Scientist: The target is a BEN domain-containing protein from Cotesia glomerata.

Target sequence: MISRKWPFFRYEVEIGHEGSGVLVSRAQWETANSRNSFQNMAVSLVSSLFENEVLLASNLRGGKSRIDKNAQRKPGLDATIISAITETVKNKFPADYKRTLFGMAINNHLTDLRRKNKVAAAAVADAAVGDEGQNQQG

Starting binder: SSDDEEEAERRYKIYKIIAPLIDAAEAEMAAANGADADGDDKSDKKIILAVLRALNKSPDSEITREMKEMLLNYLEDFDDDDAEELLQ

Here is the predicted structure of the unmutated complex.
């Protein structure tokens, strides 16, 4: 019936090199491909390819900060996925691409997600204290 | 437009200001090291620190402060690979 996995039923786009195995939906691709900078394209692809819980718990490289000696080591994002994103944005924005800015853009996105999540959790906790307490899991 | 689009636009403006500082830092490192230091984590850390030094010489402003904060947050992403290298 089908000799390849997705010859004619592809609702997904493979990013990076051929055979990378990294897939986004057509809608996710169109959103990412509509960005006018490699930084914003990279952030769009990261948001599409990683679960929110993974992003909240990770940094880009899995490094341990020497600035905050009490910080726990966070796991890095999947290198295969990050490599595919890198290849994709380099191919579209070859003159603009800078490795340091690529990493900075992704990391600042992760930091912003953690900040927004902390604010949201604080708001839920305040509501629970003001109420009879409810579903604290969440 | 939403607050998220406004924030993304503000960050992009910041990246555009930082980009030439990164270029200058990379050029300085290449000249000093004769370097193989293009595109690894140790080079990125040195570039970030060089940009921070340049920003510290600039007049303090809200945007300069935000740039420093973004760079400092990115430094937390890097492993302390000098310690790993020494510890086996």
């Amino acid at each position: 019936m089908i000799s390849r996995k997705w010859p004619f039923f592809r609702y997904e786009v493979e990013i990076g090199h051929e055979g990378s195995g990294v897939l986004v939906s057509r809608a996710q691709w169109e959103t990412a491909n509509s960005r006018n900078s490699f930084q914003n394209m990279a952030v769009s692809l990261v948001s599409s390819l990683f679960e929110n819980e993974v992003l909240l718990a990770s940094n880009l490289r899995g490094g341990k900060s020497r600035i905050d000696k009490n910080a726990q080591r966070k796991p890095g994002l999947d290198a295969t996925i990050i490599s595919a994103i890198t290849e994709t944005v380099k191919n579209k924005f070859p003159a603009d691409y800078k490795r340091t800015l690529f990493g900075m853009a992704i990391n600042n996105h992760l930091t912003d997600l953690r900040r927004k999540n902390k604010v949201a959790a604080a708001a839920v906790a305040d509501a629970a204290v003001g109420d009879e307490g409810q579903n604290q899991q969440g | 437009s939403s607050d998220d689009e406004e924030e993304a636009e503000r960050r992009y403006k910041i990246y555009k200001i930082i980009a030439p500082l990164i270029d200058a830092a990379e050029a300085e490192m290449a000249a000093a090291n004769g370097a193989d230091a293009d595109g690894d984590d140790k080079s990125d850390k040195k570039i970030i620190l060089a940009v921070l030094r340049a920003l510290n010489k600039s007049p303090d402003s809200e945007i300069t402060r935000e740039m420093k904060e973004m760079l400092l947050n990115y430094l937390e992403d890097f492993d302390d690979d000098d310690a790993e290298e020494l510890l086996q």

Colleague: The structures here are computed rather than measured, so every effect on binding is a prediction.

Scientist: The first round is D79->Q. This binder loop aspartate rests against the target's G63 and forms a salt bridge with its R73. What happens?

Colleague: Predicted binding is unchanged. Q79 gives up those contacts but hydrogen bonds to the backbone of the target's R61, while the binder's E76 settles against the target's R66. The exchange seems roughly even, and the starting binder remains the best design so far.

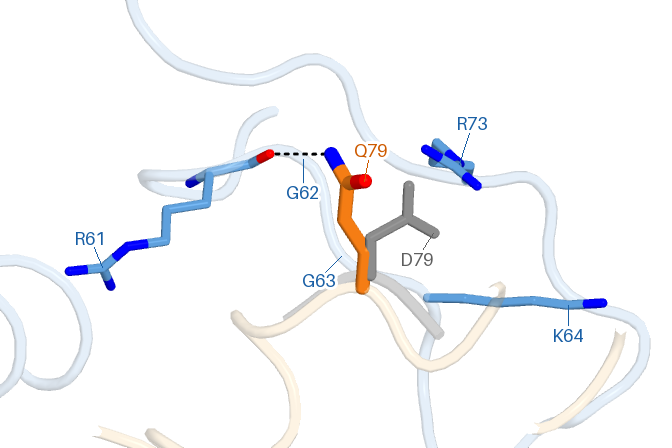
D79->Q near the target's R61, G63 and R73, with the old side chain in gray, the new one in orange and target residues in blue. Each close-up shows one of several predicted models, with close polar atoms joined by dashes; a bond that most other predictions lack is treated as absent in the text.

Scientist: What about L72->M, in the binder's third helix, where leucine only grazes the target's I67?

Colleague: It is predicted to be harmless, with no gain to carry forward. Methionine brushes I67 just as lightly, so this swap between hydrophobic residues probably has little to act on.

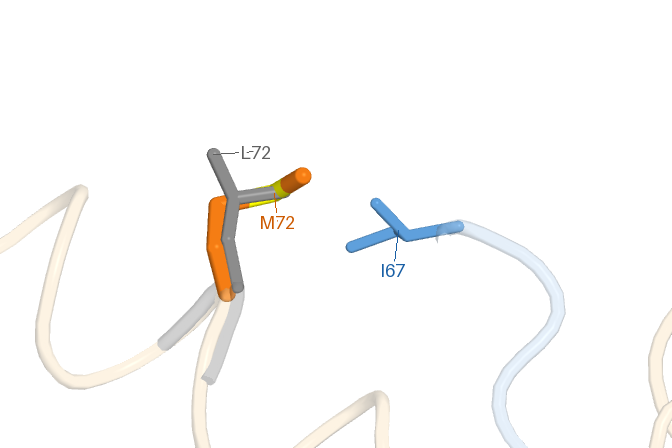
L72->M beside the target's I67.

Scientist: And F78->N? That phenylalanine, in the loop after the third helix, lies against the target's R61.

Colleague: The modelled interface deteriorates, so F78 stays. Asparagine finds no stable contact. The binder's D77 also loses its hydrogen bonds to the target's L60 and R61 backbone, though the binder's D40 gains a backbone bond to the target's R99. A small polar group probably cannot replace the ring's broad contact with arginine.

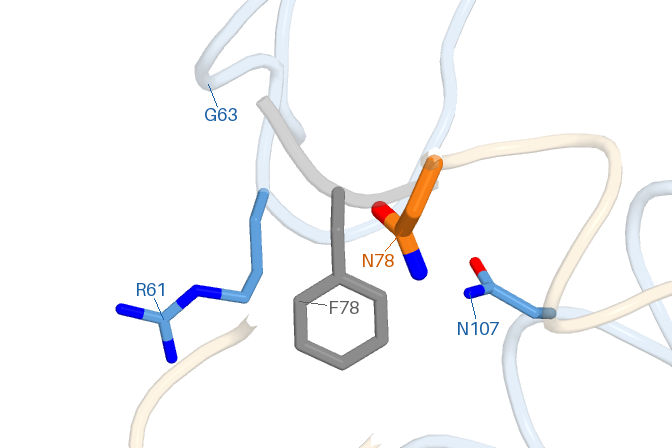
F78->N with the target's R61, G63 and N107.

Scientist: Next is L71->K, replacing a third-helix leucine that sits against the target's M104.

Colleague: That is a large predicted loss, and the edit is dropped. The binder can no longer be placed reliably, so there are no new contacts to read. Burying a charge by methionine is a likely cost, and lysine might also disturb the binder's own fold.

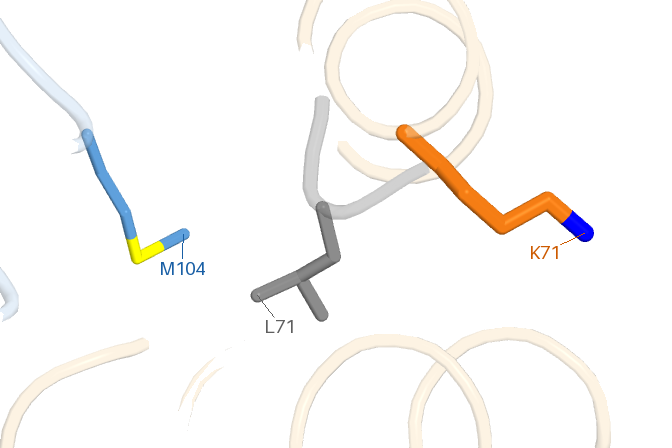
L71->K at the target's M104.

Scientist: How does M70->E + L72->G fare? In the same helix, M70 touches the target's M104 and N108, and L72 skims its I67.

Colleague: Predicted binding is unchanged, and neither edit is kept. E70 leaves M104 but hydrogen bonds to N108, while G72 makes no lasting contact. Elsewhere the binder's I48 meets the target's T100, and its D41 loses a salt bridge to the target's R99. Gains and losses may cancel, but the two effects cannot be separated.

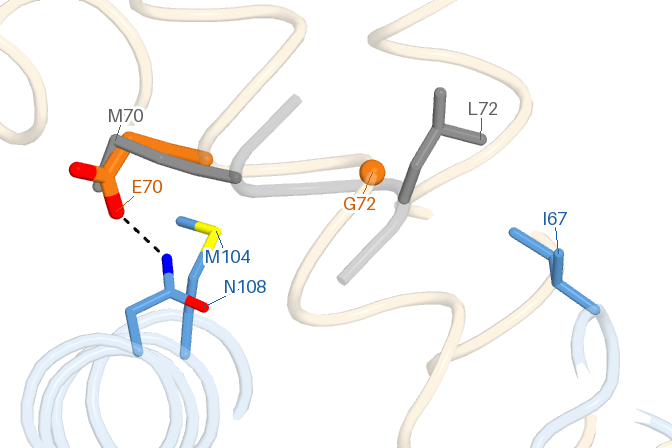
M70->E + L72->G with the target's I67, M104 and N108.

Scientist: Then take A19->G + E76->G. The binder's A19, in the first helix, meets the target's K98, and E76, in the third, meets its S65.

Colleague: The pair is expected to reduce affinity and is discarded. G19 only grazes the target's K98 and L101, G76 has no steady partner, and the binder's D77 loses its bonds to the target's L60 and R61 backbone. Glycine removes packing surface and tends to loosen helices, which could matter at either site.

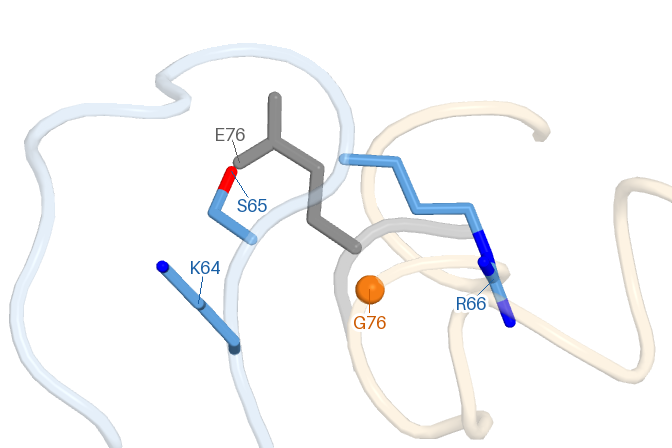
E76->G with the target's K64, S65 and R66.

Scientist: What does L75->F do? This third-helix leucine has no consistent contact with the target.

Colleague: It is predicted to be harmless and is not adopted. The ring finds no partner either. The binder's E26 gains a salt bridge to the target's K98 while its D44 loses one to the target's R61, which looks like rearrangement without net benefit.

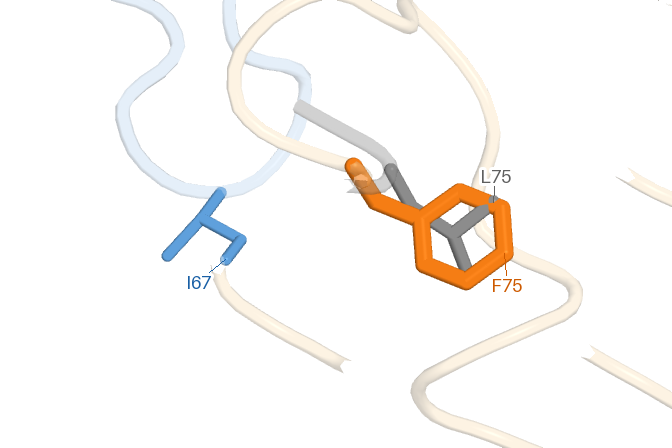
L75->F near the target's I67.

Scientist: Now F78->K, back at the binder ring that covers the target's R61.

Colleague: Predicted binding is reduced, so phenylalanine stays. Lysine puts a positive charge near R61, and the binder's R11 and D41 lose salt bridges to the target's D112 and R99, respectively. Repulsion probably adds to the cost of the lost packing.

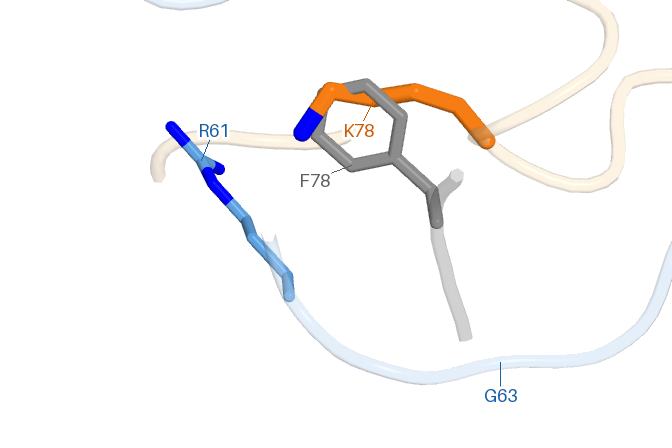
F78->K with the target's R61 and G63.

Scientist: And D40->S, in the loop before the binder's second helix? The aspartate is only just in touch with the target's R99.

Colleague: The modelled interface holds level, and the edit is set aside. Serine has no stable contact. The binder's D80 gains a salt bridge to the target's R66, while its Y74 loses a hydrogen bond to the target's R61. The side chain at binder position 40 seems to contribute little.

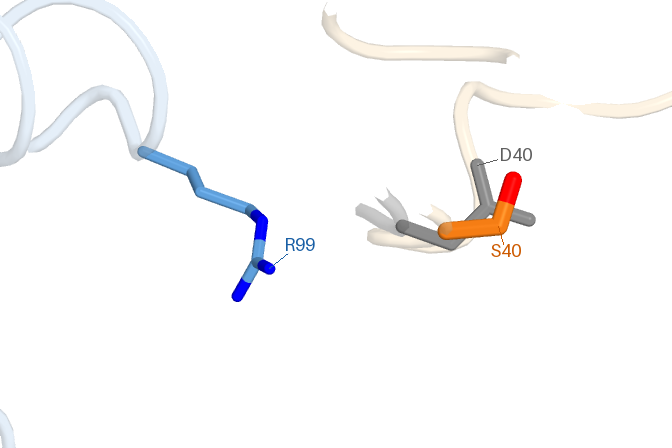
D40->S near the target's R99.

Scientist: What about F78->T, putting threonine where the ring meets the target's R61?

Colleague: It is predicted to be harmful and is not kept. Threonine leaves R61 and just brushes the target's K64. The binder's L72 gains contact with the target's R66, but its Y15 comes away from the target's L101. Like asparagine, threonine is probably too short and polar to cover the arginine.

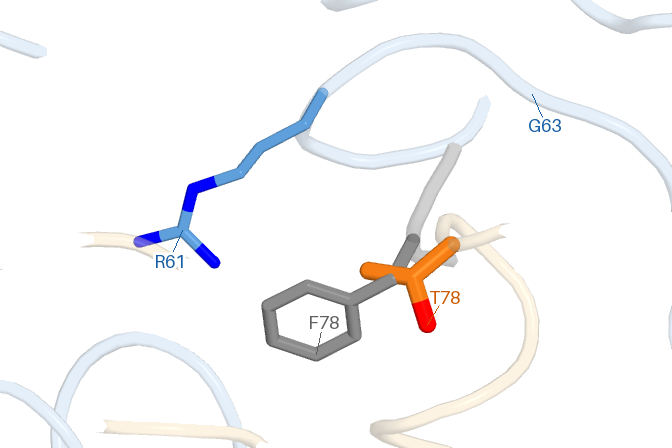
F78->T with the target's R61 and G63.

Scientist: Next comes M29->L + D81->E, in the binder's first helix and the loop after its third. Neither old residue holds a contact with the target.

Colleague: Predicted binding is unchanged, so both are left behind. The replacements make no steady contact either, as one might expect of conservative edits outside the interface.

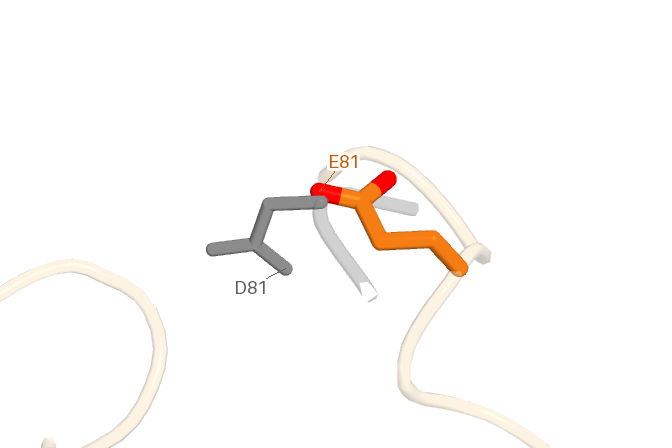
D81->E, with the old binder laid onto the new pose and no target residue close enough to draw.

Scientist: How about F78->L, again at the binder's contact with the target's R61?

Colleague: This is predicted to be harmless, though without a gain F78 remains. Leucine still lies against R61, which asparagine, lysine and threonine do not. That suggests the position needs a sizeable nonpolar side chain, aromatic or otherwise. The binder's D77 loses its bond to the target's L60 backbone with all of these replacements, so that bond does not explain the difference.

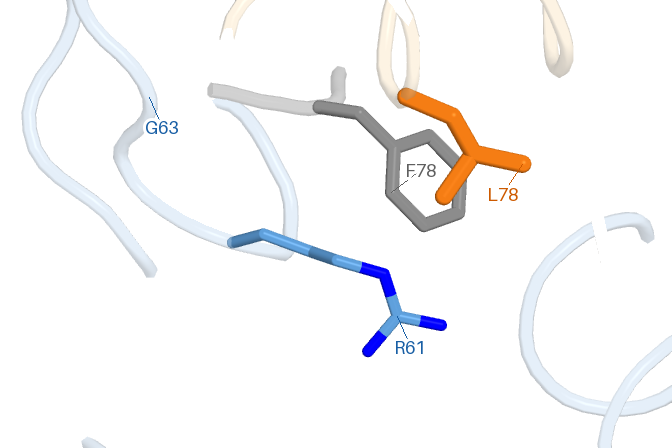
F78->L with the target's R61 and G63.

Scientist: Now E7->R, early in the binder's first helix, where glutamate has no steady target partner.

Colleague: Predicted binding is improved, and this becomes the best design so far. The contacts do not explain why. R7 sits near the like charge of the target's K116, the binder's Y12 leaves the target's Q39, and its D77 loses a backbone bond to the target's G63.

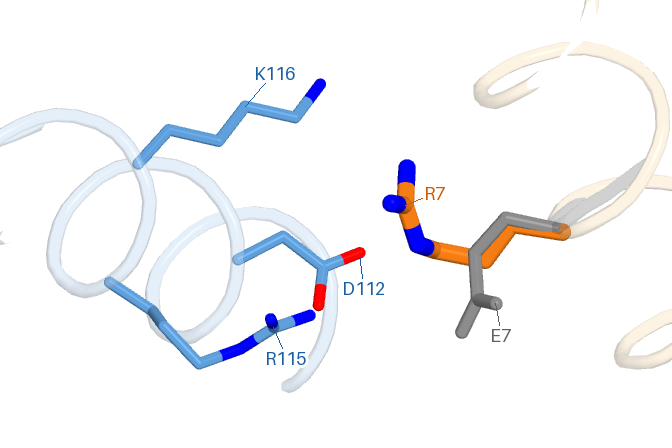
E7->R with the target's D112, R115 and K116.

Scientist: With R7 in place, what does Y12->Q do? That first-helix tyrosine now rests against the target's S37.

Colleague: It is expected to enhance affinity, and it is carried forward. Glutamine hydrogen bonds to the target's S37 and N40. Its flexible amide can both donate and accept hydrogen bonds, which probably suits this polar patch better than a bulky ring.

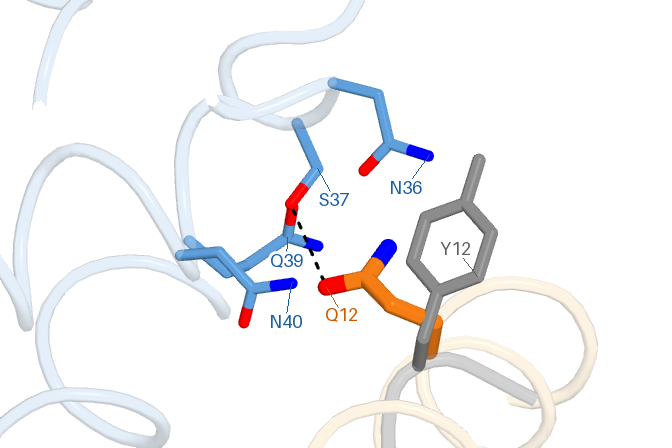
Y12->Q with the target's N36, S37, Q39 and N40.

Scientist: Then Q12->H + E69->A. The binder's Q12 bonds to the target's S37 and N40, and E69, in the third helix, now has a salt bridge to its R115.

Colleague: The result is a predicted loss, so Q12 and E69 stay. Neither replacement holds a contact. The binder's M70 loses a backbone bond to the target's N108, and its R7 ends up near the like-charged R115. New hydrogen bonds from the binder's N73 and D77 apparently do not compensate. Either edit, or both, could be responsible.

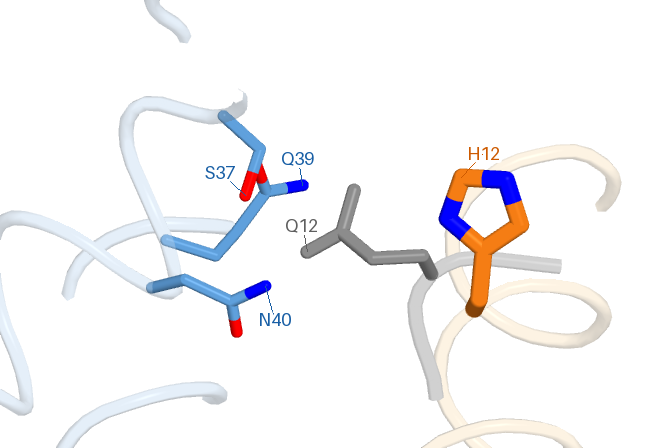
Q12->H with the target's S37, Q39 and N40.

Scientist: What about D44->H in the binder's second helix? Aspartate lies against the target's R99, forms a salt bridge with it and hydrogen bonds to its T100.

Colleague: Predicted binding is unchanged, and D44 is retained. Histidine loses those polar bonds but rests against both residues, and the binder's D77 takes over from its N73 in bonding to the target's N107. Packing may be making up for the missing charge.

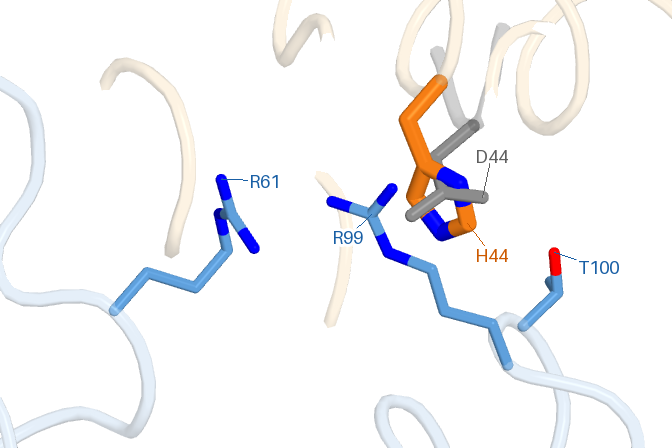
D44->H with the target's R61, R99 and T100.

Scientist: And N73->I + L86->N? The binder's N73, in the third helix, has a backbone hydrogen bond to the target's N107 and also bonds to its N108. L86, in the fourth, has no steady contact.

Colleague: The modelled interface improves, and both edits join the best design so far. I73 nestles against the target's N107, N108 and T111, and the binder's D77 gains hydrogen bonds to N107 and the target's G62 backbone. N86 stays out of contact. Isoleucine fitting along the target helix is a plausible reason, since polar residues also offer packing surface, but neither edit appears alone.

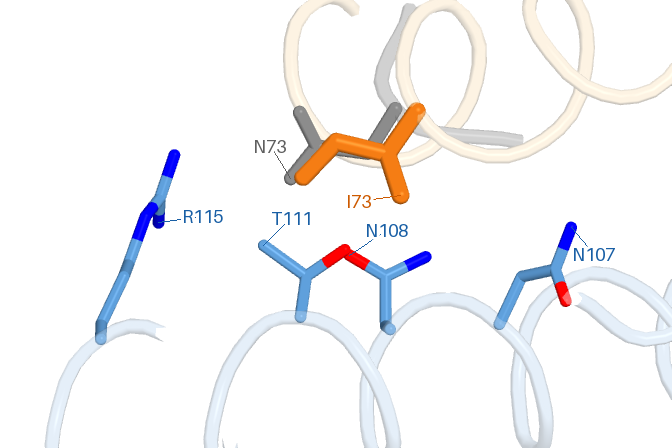
N73->I with the target's N107, N108, T111 and R115.

Scientist: What happens with G39->T? This binder loop glycine hydrogen bonds through its backbone to the target's R99.

Colleague: It is predicted to be harmless and is not taken up. Threonine keeps the same bond, probably because a backbone contact asks little of the side chain.

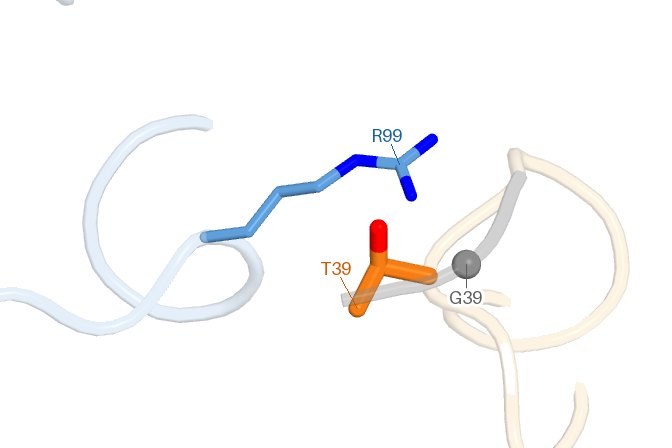
G39->T beside the target's R99.

Scientist: Which design is best overall?

Colleague: The one carrying E7->R + Y12->Q + N73->I + L86->N, with a large predicted gain over the start and a confidently modelled interface. In this complex R7 forms a salt bridge with the target's D112, a possible late clue to its benefit, while Q12 keeps its bond to S37 but not to N40.

Final binder: SSDDEERAERRQKIYKIIAPLIDAAEAEMAAANGADADGDDKSDKKIILAVLRALNKSPDSEITREMKEMLLIYLEDFDDDDAEENLQ

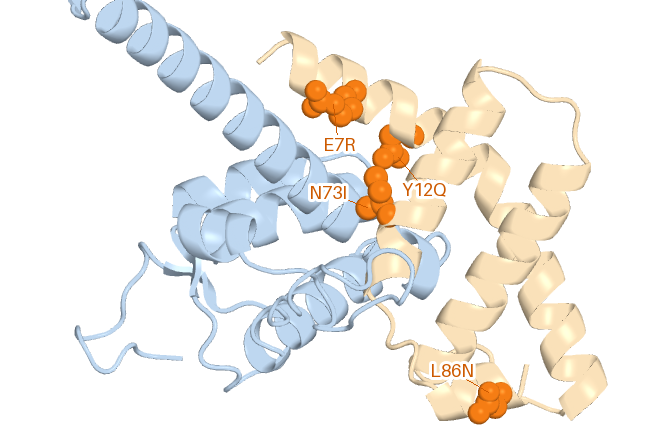
The whole final complex, with the target in pale blue, the binder in pale orange and side chains that differ from the start as orange spheres.

Scientist: So what does this target want from a binder?

Colleague: The predictions favor a hydrophobic center around the target's T100, L101 and M104, covered by the binder's Y15, I18, I22, M70, L71 and Y74. Of these, only M70 and L71 are edited here, so the case for the rest lies in their contacts. Beside that center, the models favor a large nonpolar residue at binder position 78 against the target's R61, glutamine at 12 by the target's S37, and probably isoleucine at 73 along the target's N107, N108 and T111.

Around the edge, the binder's D77 bonds to the target loop from N59 to G63. Acidic binder residues at 4, 23, 41, 44, 69 and 79 meet the target's lysines and arginines, while the binder's R7 and R11 meet its D112. Some of these pairings look replaceable, as at 44 and 79.

Above all, the predictions argue against lysine at binder position 71. They also disfavor small polar or positive residues at 78, glycines at 19 and 76 together, and histidine at 12 combined with alanine at 69.